Mutating an antibody against a Bacillota protein

The target is an RNA polymerase alpha subunit C-terminal domain-containing protein from Bacillota: METFYKPLTPAFRSDITAGIHKNMTELNACQPNALVNIQKIGLIQLEKLINALPDGYPIPLERRSGE

The starting antibody Fv, with heavy and light chains each numbered sequentially: VH: EVQLVESGGGLVQPGGSLRLSCAASGFTIKVSRMNWVRQAPGKGLEWVGEILSSGNKTTTHYAESVKGRFTISRDDSKNSLYLQMNSLKTEDTAVYYCARMPSDAAVQEFFGLGDDPWGQGTTVTVSS VL: DIVMTQTPLSLSVTPGQPASISCKSSQSLVDDYGDNYLNWVLQKPGQSPQRLIYEASIRDSGVPDRFSGSGSGTDFTLKISRVEAEDVGVYYCMQDLELYTFGQGTKLEIK

In silico complex, binder last:
């Protein structure tokens, strides 16, 4: 595992936001339960955080070598 | 099901204007990086421009060949993308596609974003 | 501007034979994290384009494993191990490091 820092560019922020909304749509199609609701709350908070960070903020990215 | 459907193509004279529409379903266009790509008859694909939102800011970018003549916009309430084309030239004759271009690879890995939808295209002919 | 150059521009292949398409960029497409901003897109006759491969080597969902991508930096290759009739169309490489640029396309035909 290696950790890299990827700057939060406008494009990267937009891509993250699109991913959050895709996963939210998938969760909204699930039968509601506590686990589904916790995941939705987590995504809402993640979107708030991502939108609050300044452009260029260093996002840690963990990657396996050779993957 | 994720879909993009273009409309509004037609025949127009040089110097004229035309507005293309793209209706999106199965995903939220507001949070997506949306693009127009065109293909002149018998030619390859050419990127035209993009619109994206990052936080509270909406940003557009255009290819040099269309900058100042084309404007990308969207209507979030209709989940629709638009391309306003002004001062049209014969070299603008093409099939126009709307597309959601590939996301960052890290985002695709983490969120499972692998779908890269393209519309079926709408034909614009600029001729006297 | 990043220029994408494909070779060959046209390829005729007997069914069951391999095919190989090269794509070269005017600038490196690899970032500090090892990601290559290179995609392969196929446009079948009469159809809209569809992505086959992203990050140079990762197949999209539903893409047969006879398609493989390789390369890093400026030199990339798409290989089809055994060409089938359904593989006909025009193959484009596309960079997405700085906005978007397509290669000229490679037309694959069955001979």

All structures and outcomes here are computed predictions, untested by experiment.

1. Do heavy Ile29 to Leu and Asn56 to Gly leave predicted binding better or worse than in the starting design? Neither; it looks about equal. Neither position touches the target steadily, before or after. The starting design remains the template, the best design so far, on which each new variant is built.

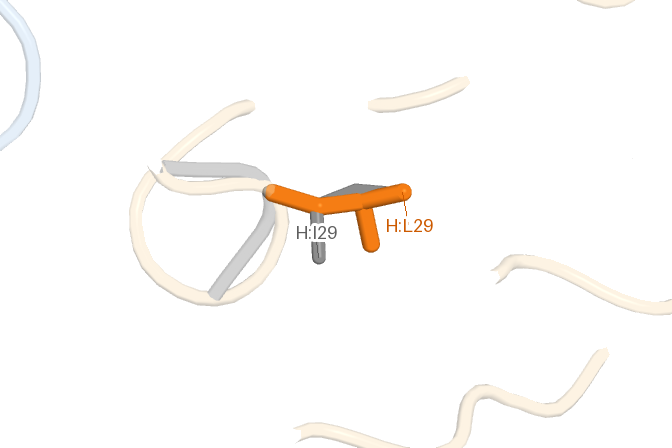
Heavy Ile29 to Leu, with the old side chain gray and the new orange; target residues, blue in close-ups, are too distant to appear here. Only one of the repeated predictions is pictured each time, with dashes for its possible hydrogen bonds; the text follows the consensus of the predictions, so the two can differ.

2. What happens with heavy Ser53 to Gln, Val107 to Phe and Glu109 to Asp? Predicted binding gets weaker. Gln53 loses a backbone hydrogen bond to target Ser14, while Phe107 still lies against target Phe12 and Ile16 but leaves Asp15. Either loss could matter; position 109 makes no steady contact.

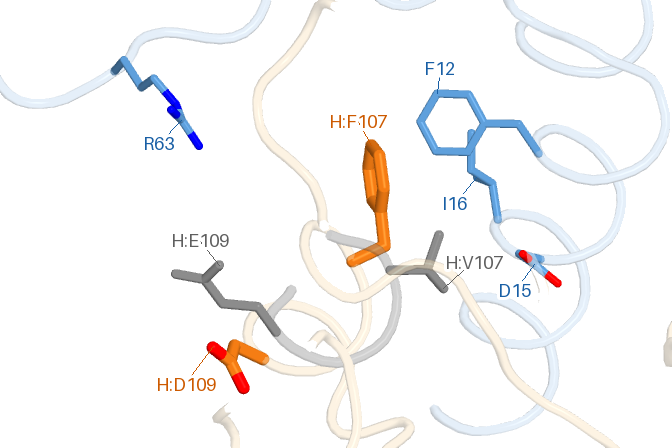
Heavy Val107 to Phe and Glu109 to Asp, with target Phe12, Asp15, Ile16 and Arg63.

3. Does a variant with heavy Arg33 to Lys, Asp104 to Met and Phe111 to Thr retain, exceed or fall short of the template's predicted binding? It falls short. Lys33 preserves the salt bridge to target Asp15, but neutral Met104 loses the one to target Lys6. Phe111 covers target Ile16, Gly19, Ile20, Asn23 and Leu46, whereas Thr reaches only Gly19, probably leaving a hydrophobic patch exposed.

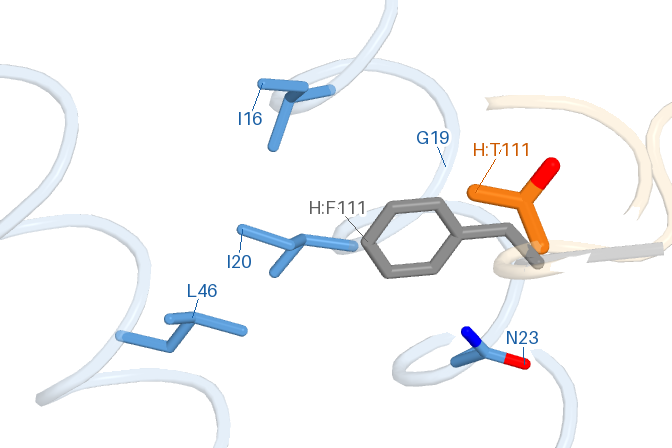
Heavy Phe111 to Thr, with target Ile16, Gly19, Ile20, Asn23 and Leu46.

4. Is a variant with heavy Thr28 to Glu and Leu113 to Tyr worse at binding than the template? No, it is predicted to be better. The longer Glu28 gains a hydrogen bond to target His21, and the Tyr113 ring adds target Ala18 to leucine's contacts with Gly19 and Lys22. Either may help, and both enter the template.

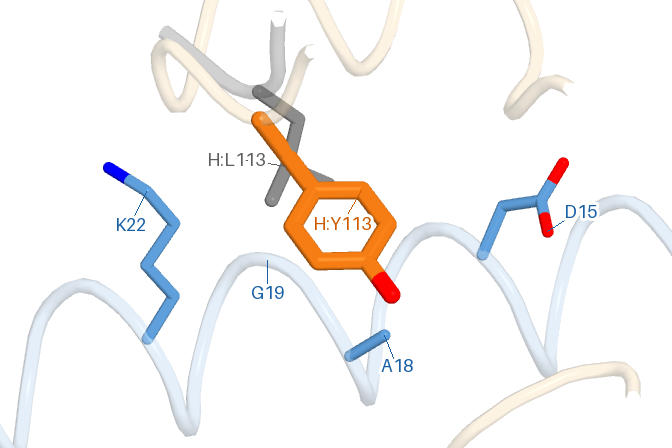
Heavy Leu113 to Tyr, with target Ala18, Gly19 and Lys22.

5. Could heavy Leu52 to Ile, Val107 to Tyr and Tyr113 to Phe give a tighter hold? No, the modelled hold is far looser. Ile52 only grazes target Pro10, where Leu rests, and Phe113 loses target Ala18 and Gly19. Tyr107 gains a hydrogen bond to the target's Gly19 backbone, but heavy Phe111 leaves target Leu46, suggesting that the loop is displaced.

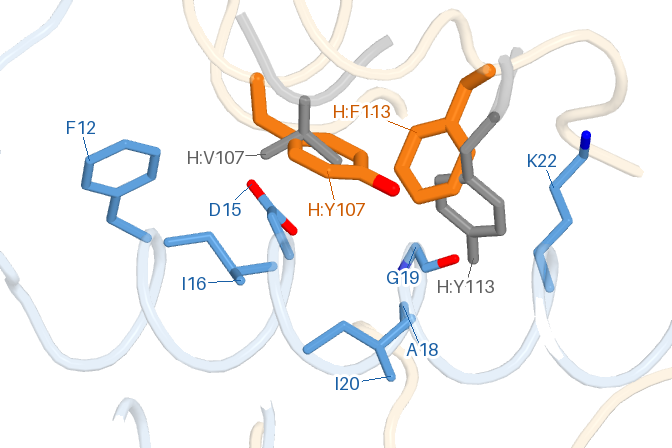
Heavy Val107 to Tyr and Tyr113 to Phe, with target Phe12, Ala18, Gly19 and Lys22.

6. Are heavy Ser54 to His, heavy Phe111 to Met and light Tyr37 to Arg favorable together? No, the prediction is unfavorable. His54 loses serine's hydrogen bonds to target Arg13 and the Pro10 backbone, and Met111 misses target Leu46. Light Arg37 replaces a hydrogen bond to target Lys6 with a nearby positive charge that probably repels it.

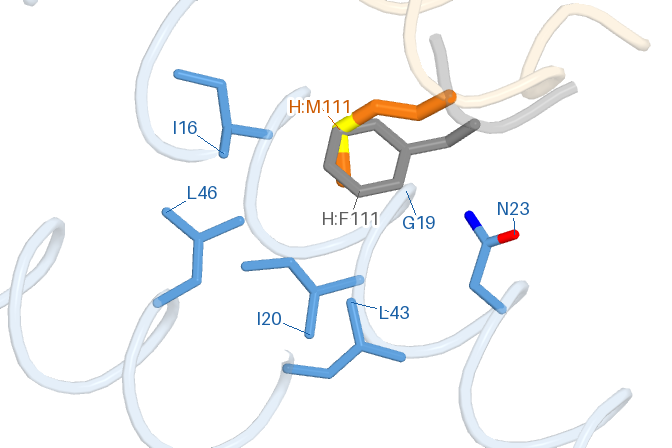
Heavy Phe111 to Met, with target Ile16, Ile20, Asn23 and Leu46.

7. With heavy Ser53 to Arg and Pro102 to Ala, is the antibody predicted to bind the target better or worse than the template does? Neither; the two look about equal, and the template stays. Position 53 keeps its hydrogen bond to target Ser14, which uses the binder's backbone and so needs no serine. Position 102 only brushes target Asp15 either way.

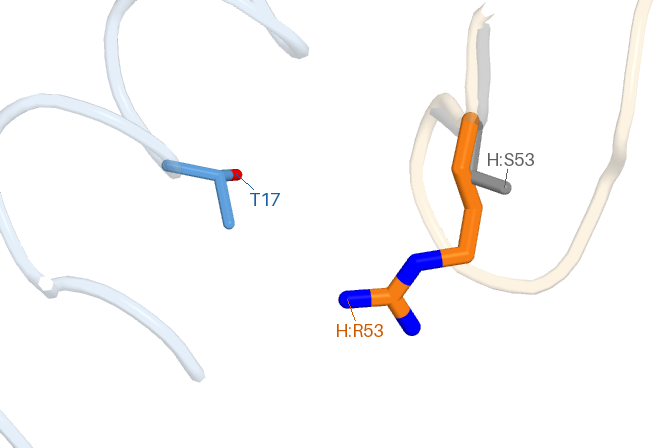
Heavy Ser53 to Arg, with target Thr17.

8. What happens with heavy Ser54 to Thr, heavy Pro102 to Tyr and light Gly34 to Asn? Predicted binding gets much weaker. Despite keeping a hydroxyl, Thr54 loses the hydrogen bonds to target Pro10 and Arg13. Tyr102 meets target Ala18 while heavy Val31 loses it, perhaps through crowding. Light position 34 still just skims target Arg63.

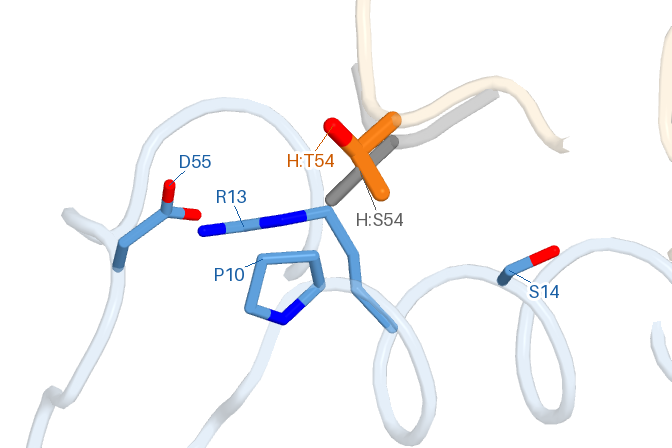
Heavy Ser54 to Thr, with target Pro10, Arg13, Ser14 and Asp55.

9. Does a variant with heavy Asn56 to Asp and light Asp32 to Glu retain, exceed or fall short of the template's computed binding? It falls short. Position 56 has no steady contact, and light position 32 loses only a glancing one with target Phe4. Elsewhere, heavy Ser54 loses its hydrogen bond to target Pro10, so the effect may be indirect.

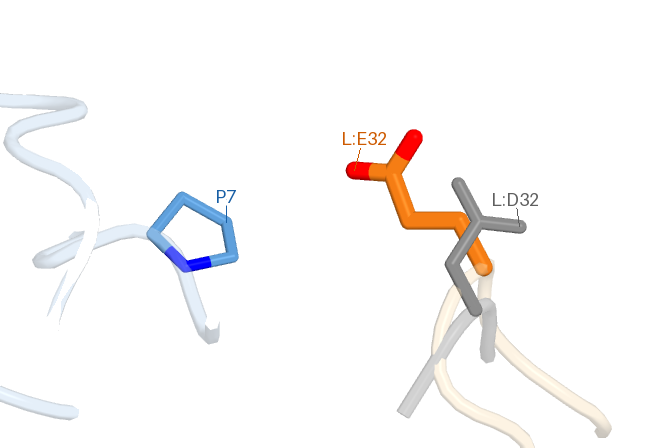
Light Asp32 to Glu, with target Pro7 and the old binder laid onto the new pose.

10. Is a variant with heavy Ile29 to Phe, Ser53 to Arg and Gly114 to Gln worse at binding? No, it is predicted to be better, and becomes the template. Where glycine makes no steady contact, Gln114 hydrogen bonds to the target's Ala18 backbone and rests against Lys22. Heavy Glu28 shifts its hydrogen bond from target His21 to Thr25. Phe29 and Arg53 add no contacts, but no mutation's contribution is isolated.

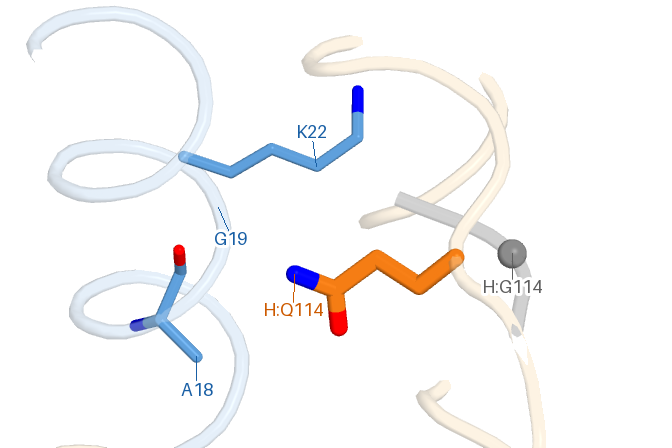
Heavy Gly114 to Gln, with target Ala18, Gly19 and Lys22.

11. Could heavy Val107 to His and Phe110 to Val tighten the hold? No, the expected hold is far looser. The more polar His107 loses target Ile16, and the smaller Val110 loses target Leu61. Heavy Asp104 also lets go of target Phe12 and Asp15, so the disturbance seems to spread along the loop.

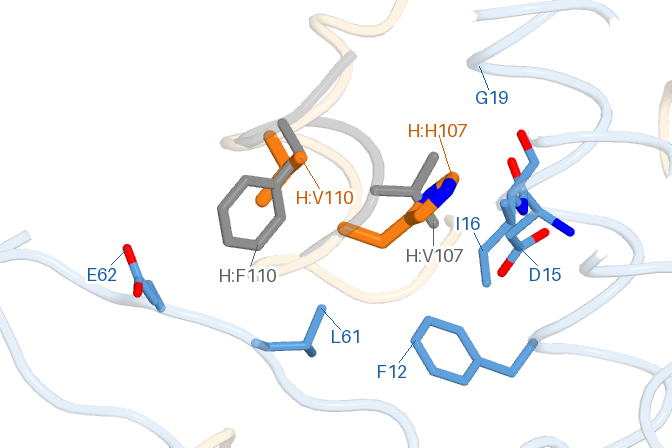
Heavy Val107 to His and Phe110 to Val, with target Phe12, Asp15, Ile16 and Leu61.

12. Would heavy Arg33 to Phe with light Tyr37 to Asp be a favorable change? No, the prediction is strongly unfavorable. The binder cannot be placed reliably, so its new contacts are unknown. Phe cannot replace the Arg33 salt bridge to target Asp15, a plausible cause, though Tyr37's hydrogen bond to target Lys6 is also at stake.

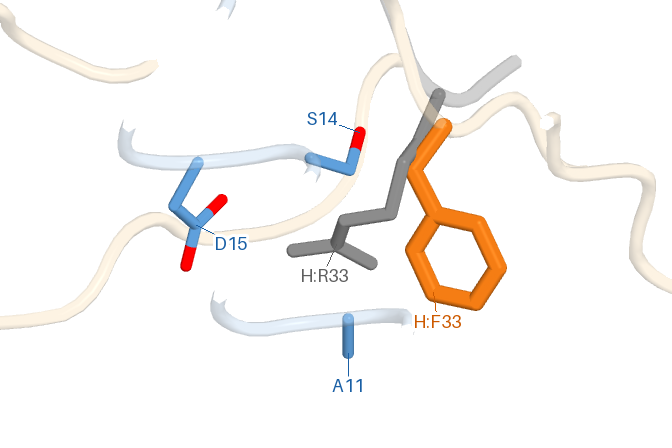
Heavy Arg33 to Phe, with target Ala11, Ser14 and Asp15.

13. Do heavy Thr58 to Val and light Asp32 to Glu leave predicted binding better or worse? Neither; it looks about equal, and the template stays. Position 58 has no steady contact, and Glu32 again loses a faint touch on target Phe4. This hints that heavy Asp56 is the liability in variant 9, although the templates differ.

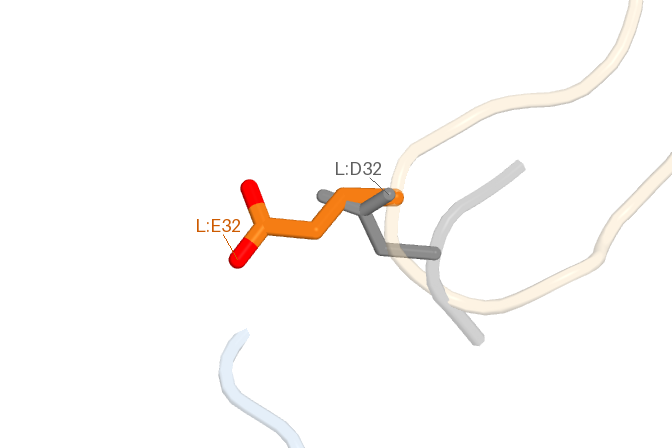
Light Asp32 to Glu, with no target residue near enough to draw.

14. What happens with heavy Asp116 to Ser, light Val30 to Leu and light Leu97 to Tyr? Predicted binding improves, and all three join the template. None touches the target steadily before or after, while heavy Leu52 and Gln114 lose packing against target Ala11 and Lys22, respectively. The contacts do not explain this gain.

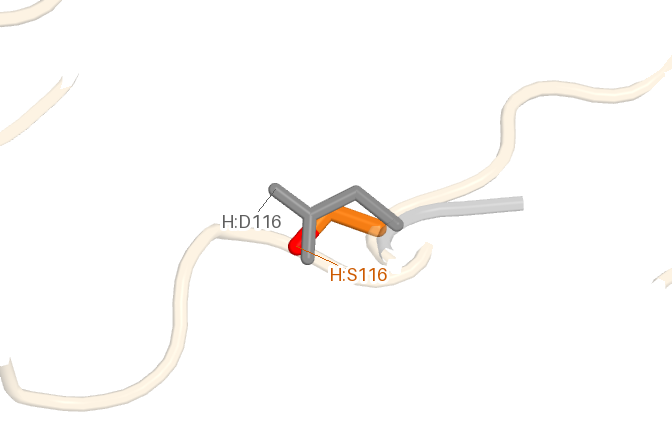
Heavy Asp116 to Ser, with no target residue near enough to draw.

15. Does a variant with heavy Asp104 to Ser and Tyr113 to Phe retain, exceed or fall short of the template's modelled binding? It falls short. Ser104 keeps target Phe12 but loses the Lys6 salt bridge and the backbone hydrogen bond to Asp15. Phe113 preserves its backbone hydrogen bond to target Lys22, making the missing aspartate the likelier cause.

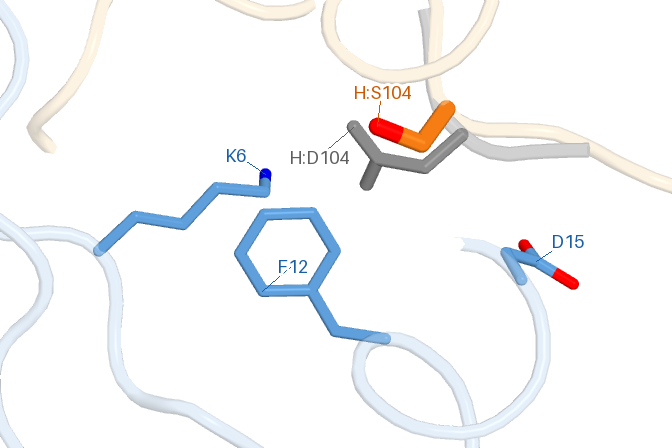
Heavy Asp104 to Ser, with target Lys6, Phe12 and Asp15.

16. Could heavy Val31 to His and light Tyr33 to Val give a tighter hold? No, the predicted hold stays similar, and neither is kept. His31 retains target Thr17, Ala18 and His21, and light Val33 retains target Phe4 and Lys6. They add backbone hydrogen bonds to target Ser14 and Arg63, respectively, without evident benefit.

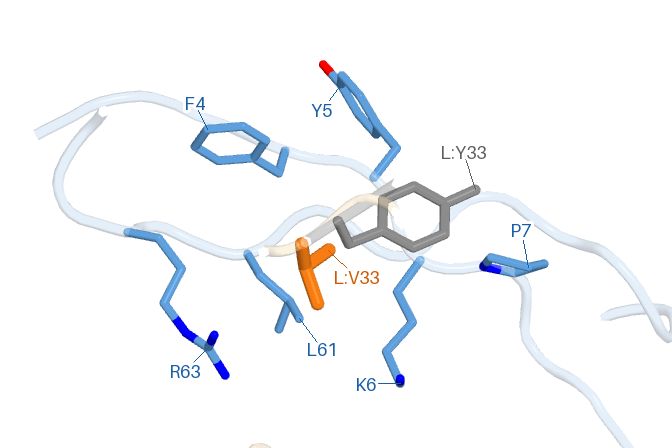
Light Tyr33 to Val, with target Phe4, Lys6, Leu61 and Arg63.

17. Are heavy Asp104 to Trp and Val107 to Trp favorable for binding? No, they are predicted to be unfavorable. Trp104 loses the salt bridge to target Lys6 and scarcely reaches Asp15, while Trp107 trades target Asp15 and Ile16 for Leu61. Two bulky rings probably fit poorly here, despite a new salt bridge from heavy Glu109 to target Arg64.

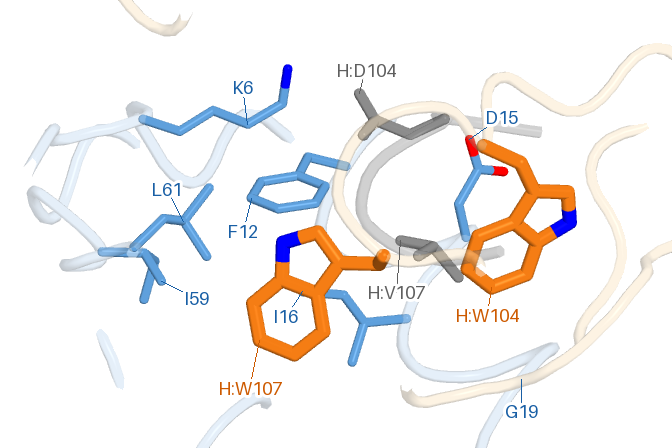
Heavy Asp104 to Trp and Val107 to Trp, with target Lys6, Phe12, Asp15, Ile16 and Leu61.

18. Do heavy Ser54 to Ile and Ala106 to Glu leave predicted binding better or worse? Worse. Ile54 touches target Pro10 and Arg13 but lacks the hydroxyl to hydrogen bond with them. Glu106 gains a salt bridge to target Lys6, yet light Asp35 loses its own to target Arg63, which may offset that gain.

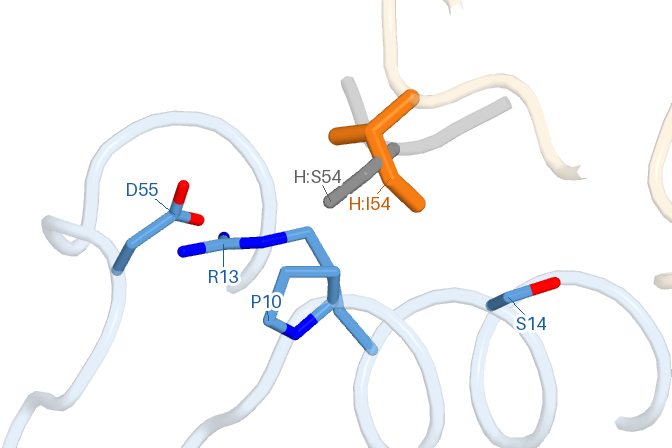
Heavy Ser54 to Ile, with target Pro10, Arg13, Ser14 and Asp55.

The best design is variant 14, which also carries the mutations of variants 4 and 10. It has a confidently modelled interface and is predicted to bind far better than the starting design.

Its sequence: VH: EVQLVESGGGLVQPGGSLRLSCAASGFEFKVSRMNWVRQAPGKGLEWVGEILRSGNKTTTHYAESVKGRFTISRDDSKNSLYLQMNSLKTEDTAVYYCARMPSDAAVQEFFGYQDSPWGQGTTVTVSS VL: DIVMTQTPLSLSVTPGQPASISCKSSQSLLDDYGDNYLNWVLQKPGQSPQRLIYEASIRDSGVPDRFSGSGSGTDFTLKISRVEAEDVGVYYCMQDYELYTFGQGTKLEIK

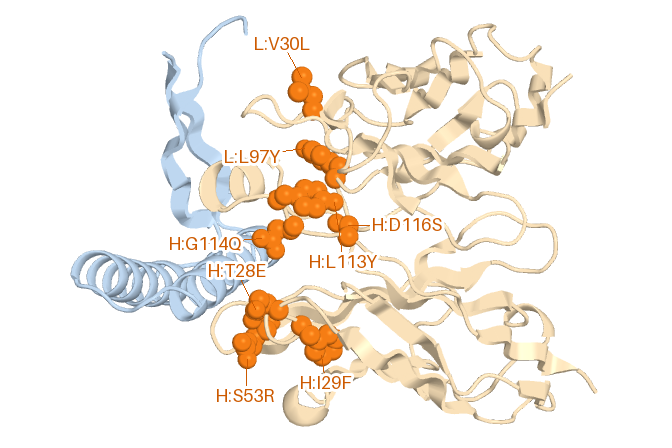
The final complex, with the target pale blue, the binder pale orange and side chains that differ from the start as orange spheres.

The predictions favor matched charges: heavy Arg33 opposite target Asp15, heavy Asp104 and light Asp31 opposite target Lys6, and light Asp35 opposite target Arg63. They also favor a compact hydrophobic residue, Val, at heavy 107 against target Phe12 and Ile16, and a broad ring, Phe, at heavy 111 across target Ile16, Ile20 and Leu46. Hydrogen bonds complete the interface, from the small heavy Ser54 to target Pro10 and Arg13, from light Tyr37 to target Lys6, and from heavy Glu28 and the Tyr113 backbone to target Thr25 and Lys22.

Because mutations come in groups, these preferences are inferences. With that caution, the predictions favor avoiding larger side chains at heavy 54 and 107, smaller ones at heavy 111, loss of charge at heavy 33 or 104, and a positive residue beside target Lys6.